# Engineering an antibody Fv against a DUF1127 protein

An exposed aspartate, approached by backbone groups of the antibody's third heavy-chain loop, marked the largely helical site on the target, a DUF1127 domain-containing protein from Alphaproteobacteria. All structures and binding outcomes described here were computed, and none was measured.

Target sequence: MTVFESNHASHARPQAVTLARRLTDAAARWLDARRALAAERRRQRLNRQAFRALLGKEDWVYRDMGTTKADVEWAAGLPLEVNASRELDRLRDRAQMGR

Starting Fv: VH: EVQLVESGGGLIQPGGSLRLSCAASGLTVSEYGMSWVRQAPGKGLEWVSVINFFGSTKYADSVKGRFTISRDNSKNTLYLQMNSLRAEDTAVYYCARGARRFGSWGQGTLVTVSS VL: DIQMTQSPSSLSASVGDRVTITCQASQDISDWFNWYQQKPGKAPKLLIYDADKLETGVPSRFSGSGSGTDFTFTISSLQPEDIATYYCQQGLTFPITFGQGTRLEIK

Numbering is sequential along each chain. Antibody residues are labelled VH or VL, and all others belong to the target.

In the starting model, VH A99, R100 and R101 made backbone hydrogen bonds to D64. VH F53 and F54 lay against a hydrophobic patch around L54 and M65, while VH Y32, R97 and R101 touched W60. VH E31 paired with K57, and VL D31, W32 and D50 surrounded R63. Each design was compared with the parent sequence, the best one up to that point.

## Design 1: VH G33→E / VL T93→N

When these replacements were introduced, the complex was predicted to be tighter. VH G33 had only grazed D64, whereas glutamate packed against M65, though it brought its negative charge near D64. VH F53 also gained contact with A50. Neither residue at VL 93 touched the target steadily, so added VH packing was a plausible, though unisolated, cause. Both replacements entered the parent sequence.

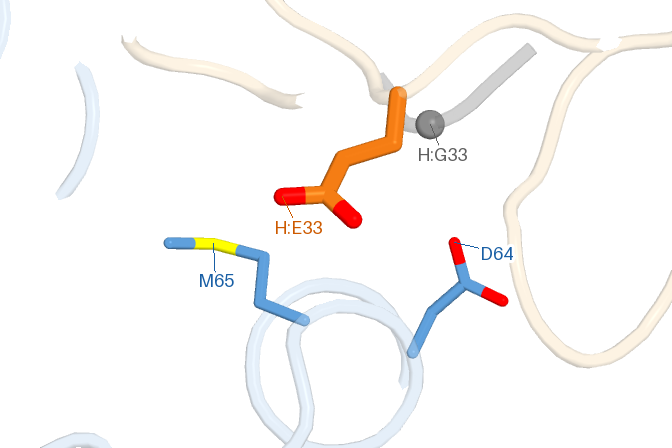
VH G33→E beside D64 and M65, with the old side chain gray, the new one orange and target residues blue. Here and below, any dashes link polar atoms that lie close in one sampled model; only those that persist from model to model count as bonds in the text.

## Design 2: VH R101→V / VL D50→Y

The predicted outcome of this pair was a loss of binding. Valine kept the backbone hydrogen bond to D64 but gave up the packing of VH R101 on W60. Tyrosine still lay against R63 but, being neutral, could not reproduce the salt bridge of VL D50. Either loss could have mattered, and the parent sequence was kept.

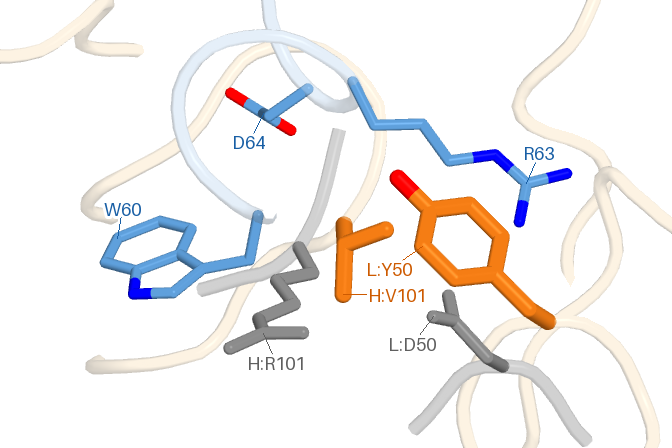
VL D50→Y and VH R101→V with W60, R63 and D64.

## Design 3: VH E33→W / VH G98→N

With this variant, binding was expected to fall sharply below that of the parent sequence, and no reliable complex was modelled. Both positions had been near D64, so enlarging them together may have crowded it. The pair was discarded.

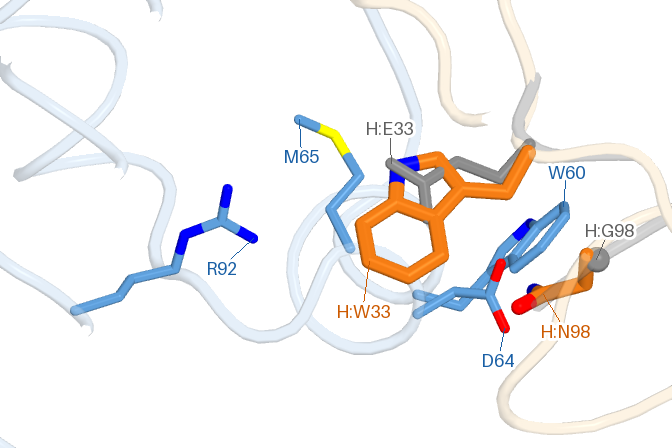
VH E33→W / G98→N laid onto the parent's pose, with W60, D64, M65 and R92.

## Design 4: VH E33→T / VH N52→E

These replacements left the predicted strength of the complex about the same. The shorter threonine only brushed D64 and M65. VH N52 had made no steady contact, but glutamate formed a salt bridge with R92, which also lay near the positive VH K58. A new ion pair may have offset lost packing. The parent sequence stood.

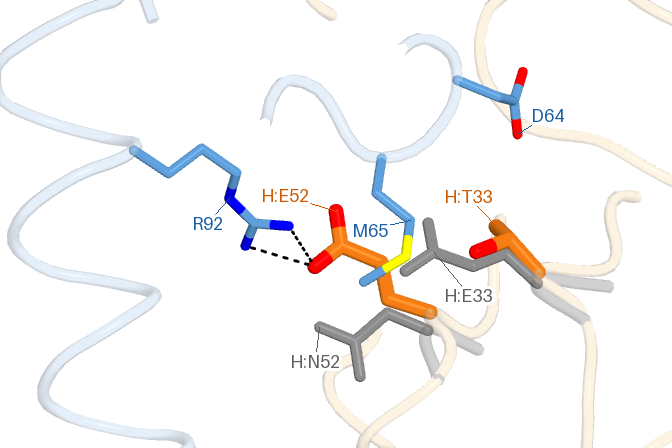
VH E33→T / N52→E with D64, M65 and R92.

## Design 5: VH R101→V / VL W32→Q

The computed effect on engagement of the target was a loss. Valine rested against R63, without the W60 packing or D64 hydrogen bond of VH R101. Glutamine lost the hold that VL W32 had on R63, and VL D50 no longer packed there either. Both designs containing VH V101 had scored worse, but each also disturbed a partner of R63, leaving the cause open. Neither replacement was kept.

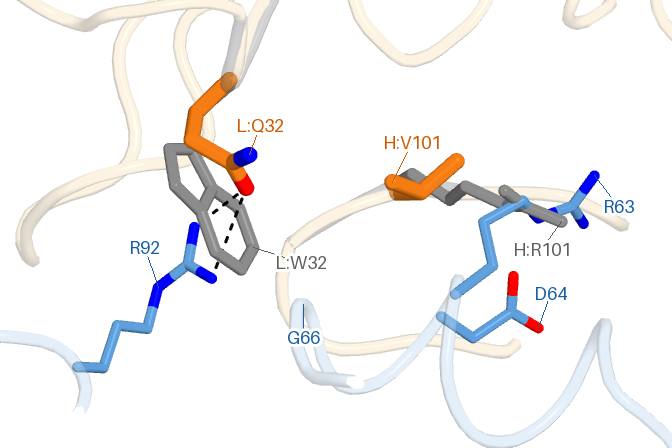
VH R101→V / VL W32→Q with R63, D64, G66 and R92, the old binder laid onto the new pose.

## Design 6: VH E33→N / VL N93→T

Binding of this variant was expected to decrease. Asparagine hydrogen-bonded to D64, including its backbone, and removed the clash of charges, but lost the packing on M65. VL 93 still made no steady contact. The contacts did not fully explain the result, but extra hydrogen bonds evidently did not guarantee a gain. The parent sequence was retained.

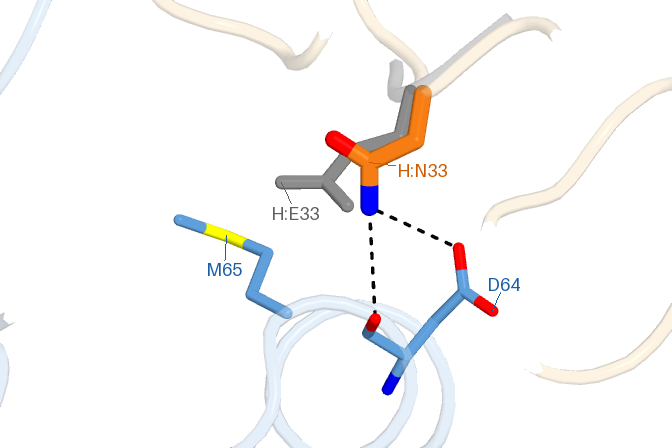
VH E33→N with D64 and M65.

## Design 7: VH E33→Y / VH F54→L

When this pair was introduced, the complex was predicted to be far weaker, with no dependable pose. VH F54 had packed among F51, M65, S85 and L88. Leucine, though hydrophobic, lacks its broad, flat ring, and tyrosine may have been too bulky beside D64. Both were dropped.

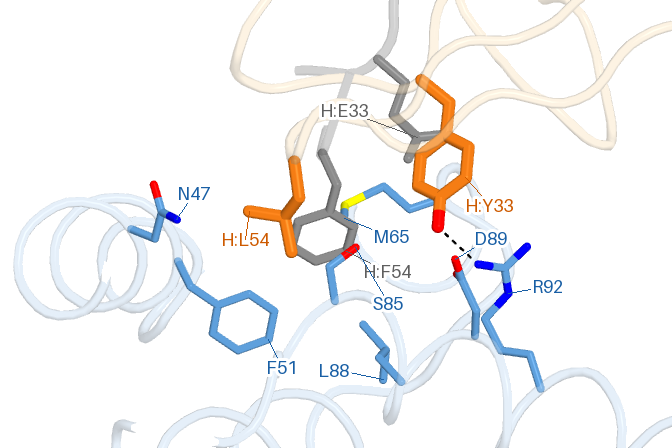
VH F54→L / E33→Y with N47, F51, M65, S85, L88, D89 and R92.

## Design 8: VH E33→D / VH F54→N

The predicted outcome was a large loss, and the Fv could not be placed with confidence. Aspartate kept the charge of VH E33 with less reach toward M65, while asparagine offered a small polar group to the greasy surface VH F54 had covered. Either could have loosened the fit, and neither was adopted.

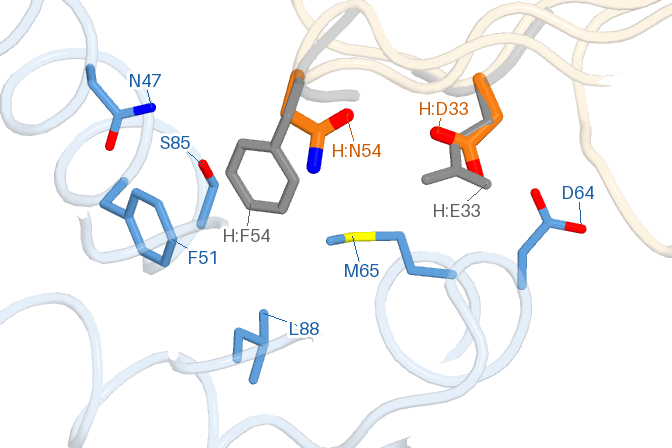
VH F54→N / E33→D laid onto the parent's pose, with N47, F51, D64, M65, S85 and L88.

## Design 9: VH E33→A / VH R100→L

Binding was expected to drop steeply with these replacements, and no trustworthy pose emerged. VH R100 had hydrogen-bonded to D64 and packed on D64 and G66. Leucine removed a positive charge beside that aspartate, and alanine was probably too short to cover M65. The parent sequence was unchanged.

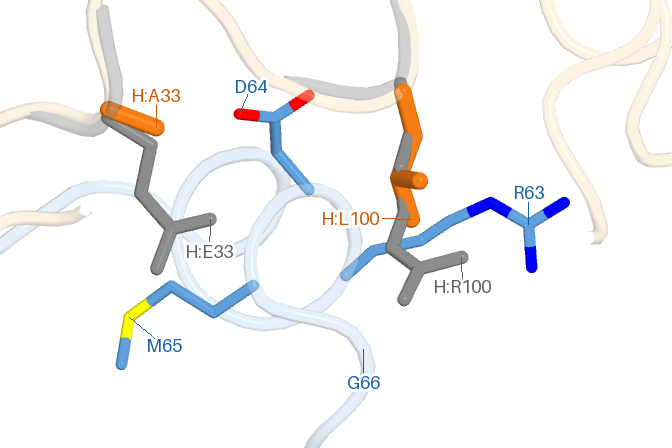
VH R100→L / E33→A laid onto the parent's pose, with R63, D64, M65 and G66.

## Design 10: VH F54→T / VL W32→R

This pair made the predicted complex much weaker and its geometry uncertain. Threonine removed the VH ring from the hydrophobic patch, and arginine put a positive charge where VL W32 had lain against the positive R63. Lost packing and repulsion were both plausible causes. The pair was set aside.

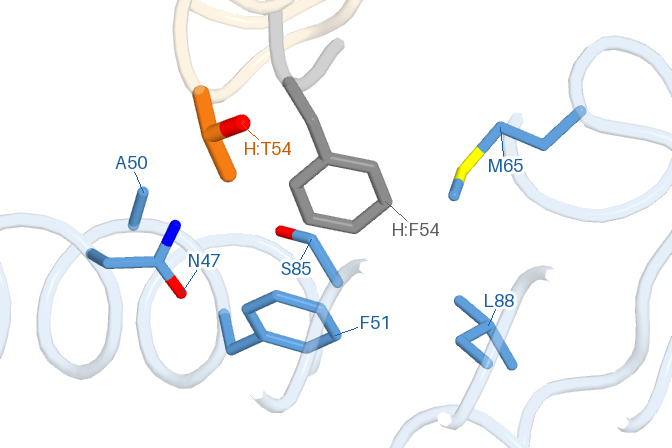
VH F54→T with N47, A50, F51, M65, S85 and L88.

## Design 11: VH F53→I / VH F54→N

The computed outcome was a severe loss of engagement, without a credible pose. VH F53 had covered A50, L54 and M65, next to VH F54. Exchanging both rings for smaller side chains probably left the patch poorly filled. The parent sequence stayed.

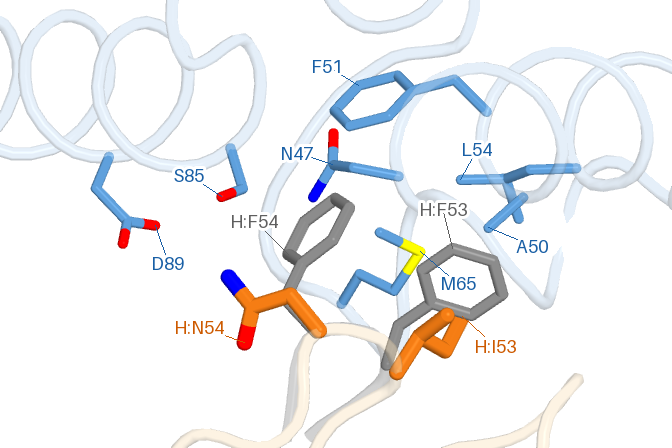
VH F53→I / F54→N laid onto the parent's pose, with N47, A50, F51, L54, M65, S85 and D89.

## Design 12: VH N52→E / VH F53→Y

With this variant, binding was expected to increase. Tyrosine preserved the ring's packing on A50, L54 and M65 and added a hydrogen bond to the A50 backbone. Glutamate reached R92 to form a salt bridge that asparagine had lacked, despite the nearby negative D89. Unlike in design 4, this bridge came with VH E33 intact. Either replacement may have contributed, and both joined the parent sequence.

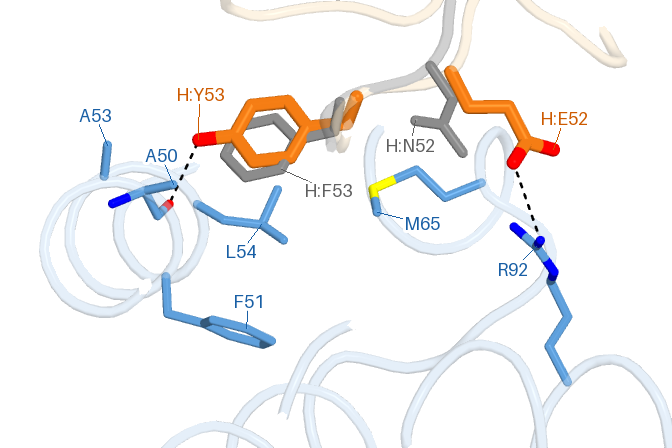
VH F53→Y / N52→E with A50, F51, A53, L54, M65 and R92.

## Design 13: VH R100→K / VL W32→M

When these replacements were made, the modelled complex was tighter. Lysine kept the backbone hydrogen bond to D64, shed arginine's other contacts with D64 and G66, and no longer crowded the like charge of R92. Methionine packed on R63 as tryptophan had.

Elsewhere, VH E33 gained a salt bridge with R92. VH E52 packed against R92, although it also neared the negative D93, and VH K58 ceased to oppose R92. Better charge pairing around this arginine may have explained the gain. Both replacements were carried forward.

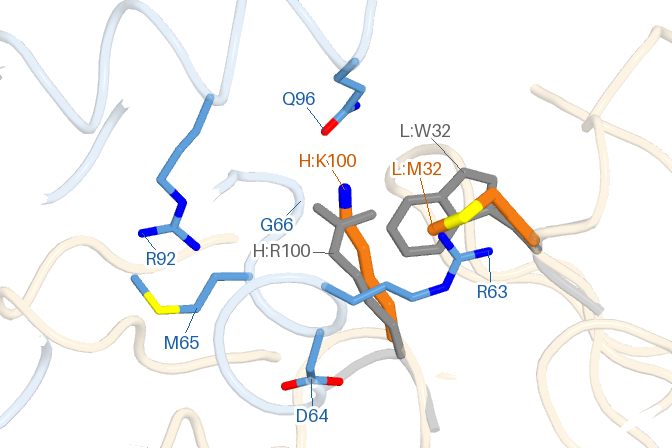
VH R100→K / VL W32→M with R63, D64, M65, G66, R92 and Q96.

## Design 14: VL D31→E / VL F94→Q

The predicted result for engagement of the target was a loss. Glutamate had the charge of VL D31 but did not keep its salt bridge with R63, suggesting that length mattered. Glutamine lost the packing and backbone hydrogen bond that VL F94 made with Q96 in the parent sequence. New bonds to D64, including a salt bridge from VH R97, apparently did not compensate. Both replacements were rejected.

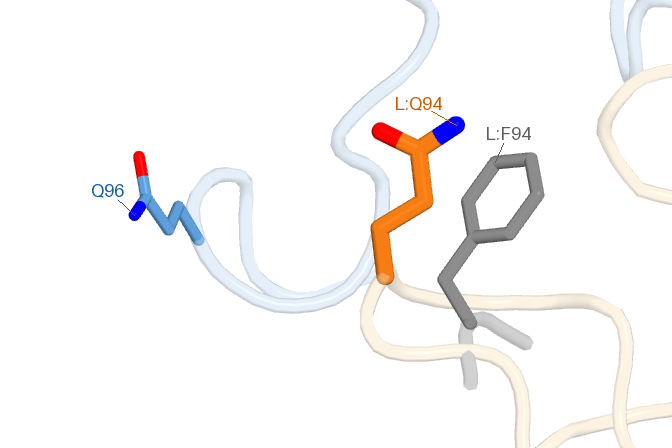
VL F94→Q with Q96.

## Design 15: VH F54→V / VL N93→I

Binding of this variant was expected to decrease greatly, and no reliable pose was found. Valine was probably too small to span A50, F51, L54 and S85 as VH F54 had. Isoleucine also displaced VL N93, which by then packed on Q96 and hydrogen-bonded to its backbone. The parent sequence was kept.

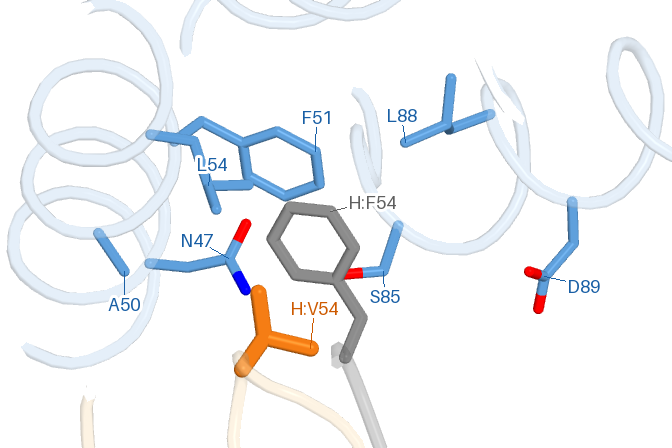
VH F54→V with N47, A50, F51, L54, S85, L88 and D89.

## The resulting Fv

Design 13 was the best overall and was predicted to bind far better than the starting Fv, with a confidently modelled interface. It carried VH G33→E / N52→E / F53→Y / R100→K and VL W32→M / T93→N.

Final Fv: VH: EVQLVESGGGLIQPGGSLRLSCAASGLTVSEYEMSWVRQAPGKGLEWVSVIEYFGSTKYADSVKGRFTISRDNSKNTLYLQMNSLRAEDTAVYYCARGAKRFGSWGQGTLVTVSS VL: DIQMTQSPSSLSASVGDRVTITCQASQDISDMFNWYQQKPGKAPKLLIYDADKLETGVPSRFSGSGSGTDFTFTISSLQPEDIATYYCQQGLNFPITFGQGTRLEIK

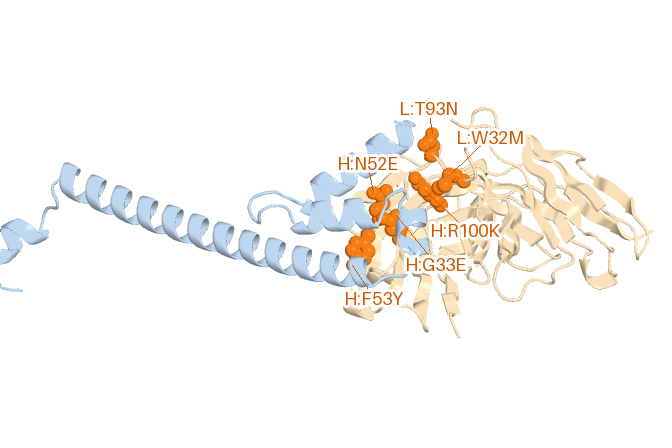
The final complex, with the target pale blue, the Fv pale orange and side chains that differ from the start as orange spheres.

## What the target wants from a binder

Because replacements came in pairs, preferences at single positions remained inferences. The predictions favored aromatic rings on the hydrophobic patch, with tyrosine at VH 53 and phenylalanine at VH 54. Around D64, they favored backbone hydrogen bonds from VH 99–101, glycine at VH 98 and long, positive side chains at VH 100 and 101. VH Y32 and R97 covered W60.

The favored charges complemented the target's: glutamates at VH 33 and 52 for R92, VH E31 for K57, VH K58 for D93, and aspartates at VL 31 and 50 for R63. Methionine or tryptophan at VL 32 packed on R63, while VL N93 and F94 held Q96.

The predictions disfavored every design that put a smaller side chain at VH 54, placed a ring at VH 33, or removed a salt bridge or packing partner from R63.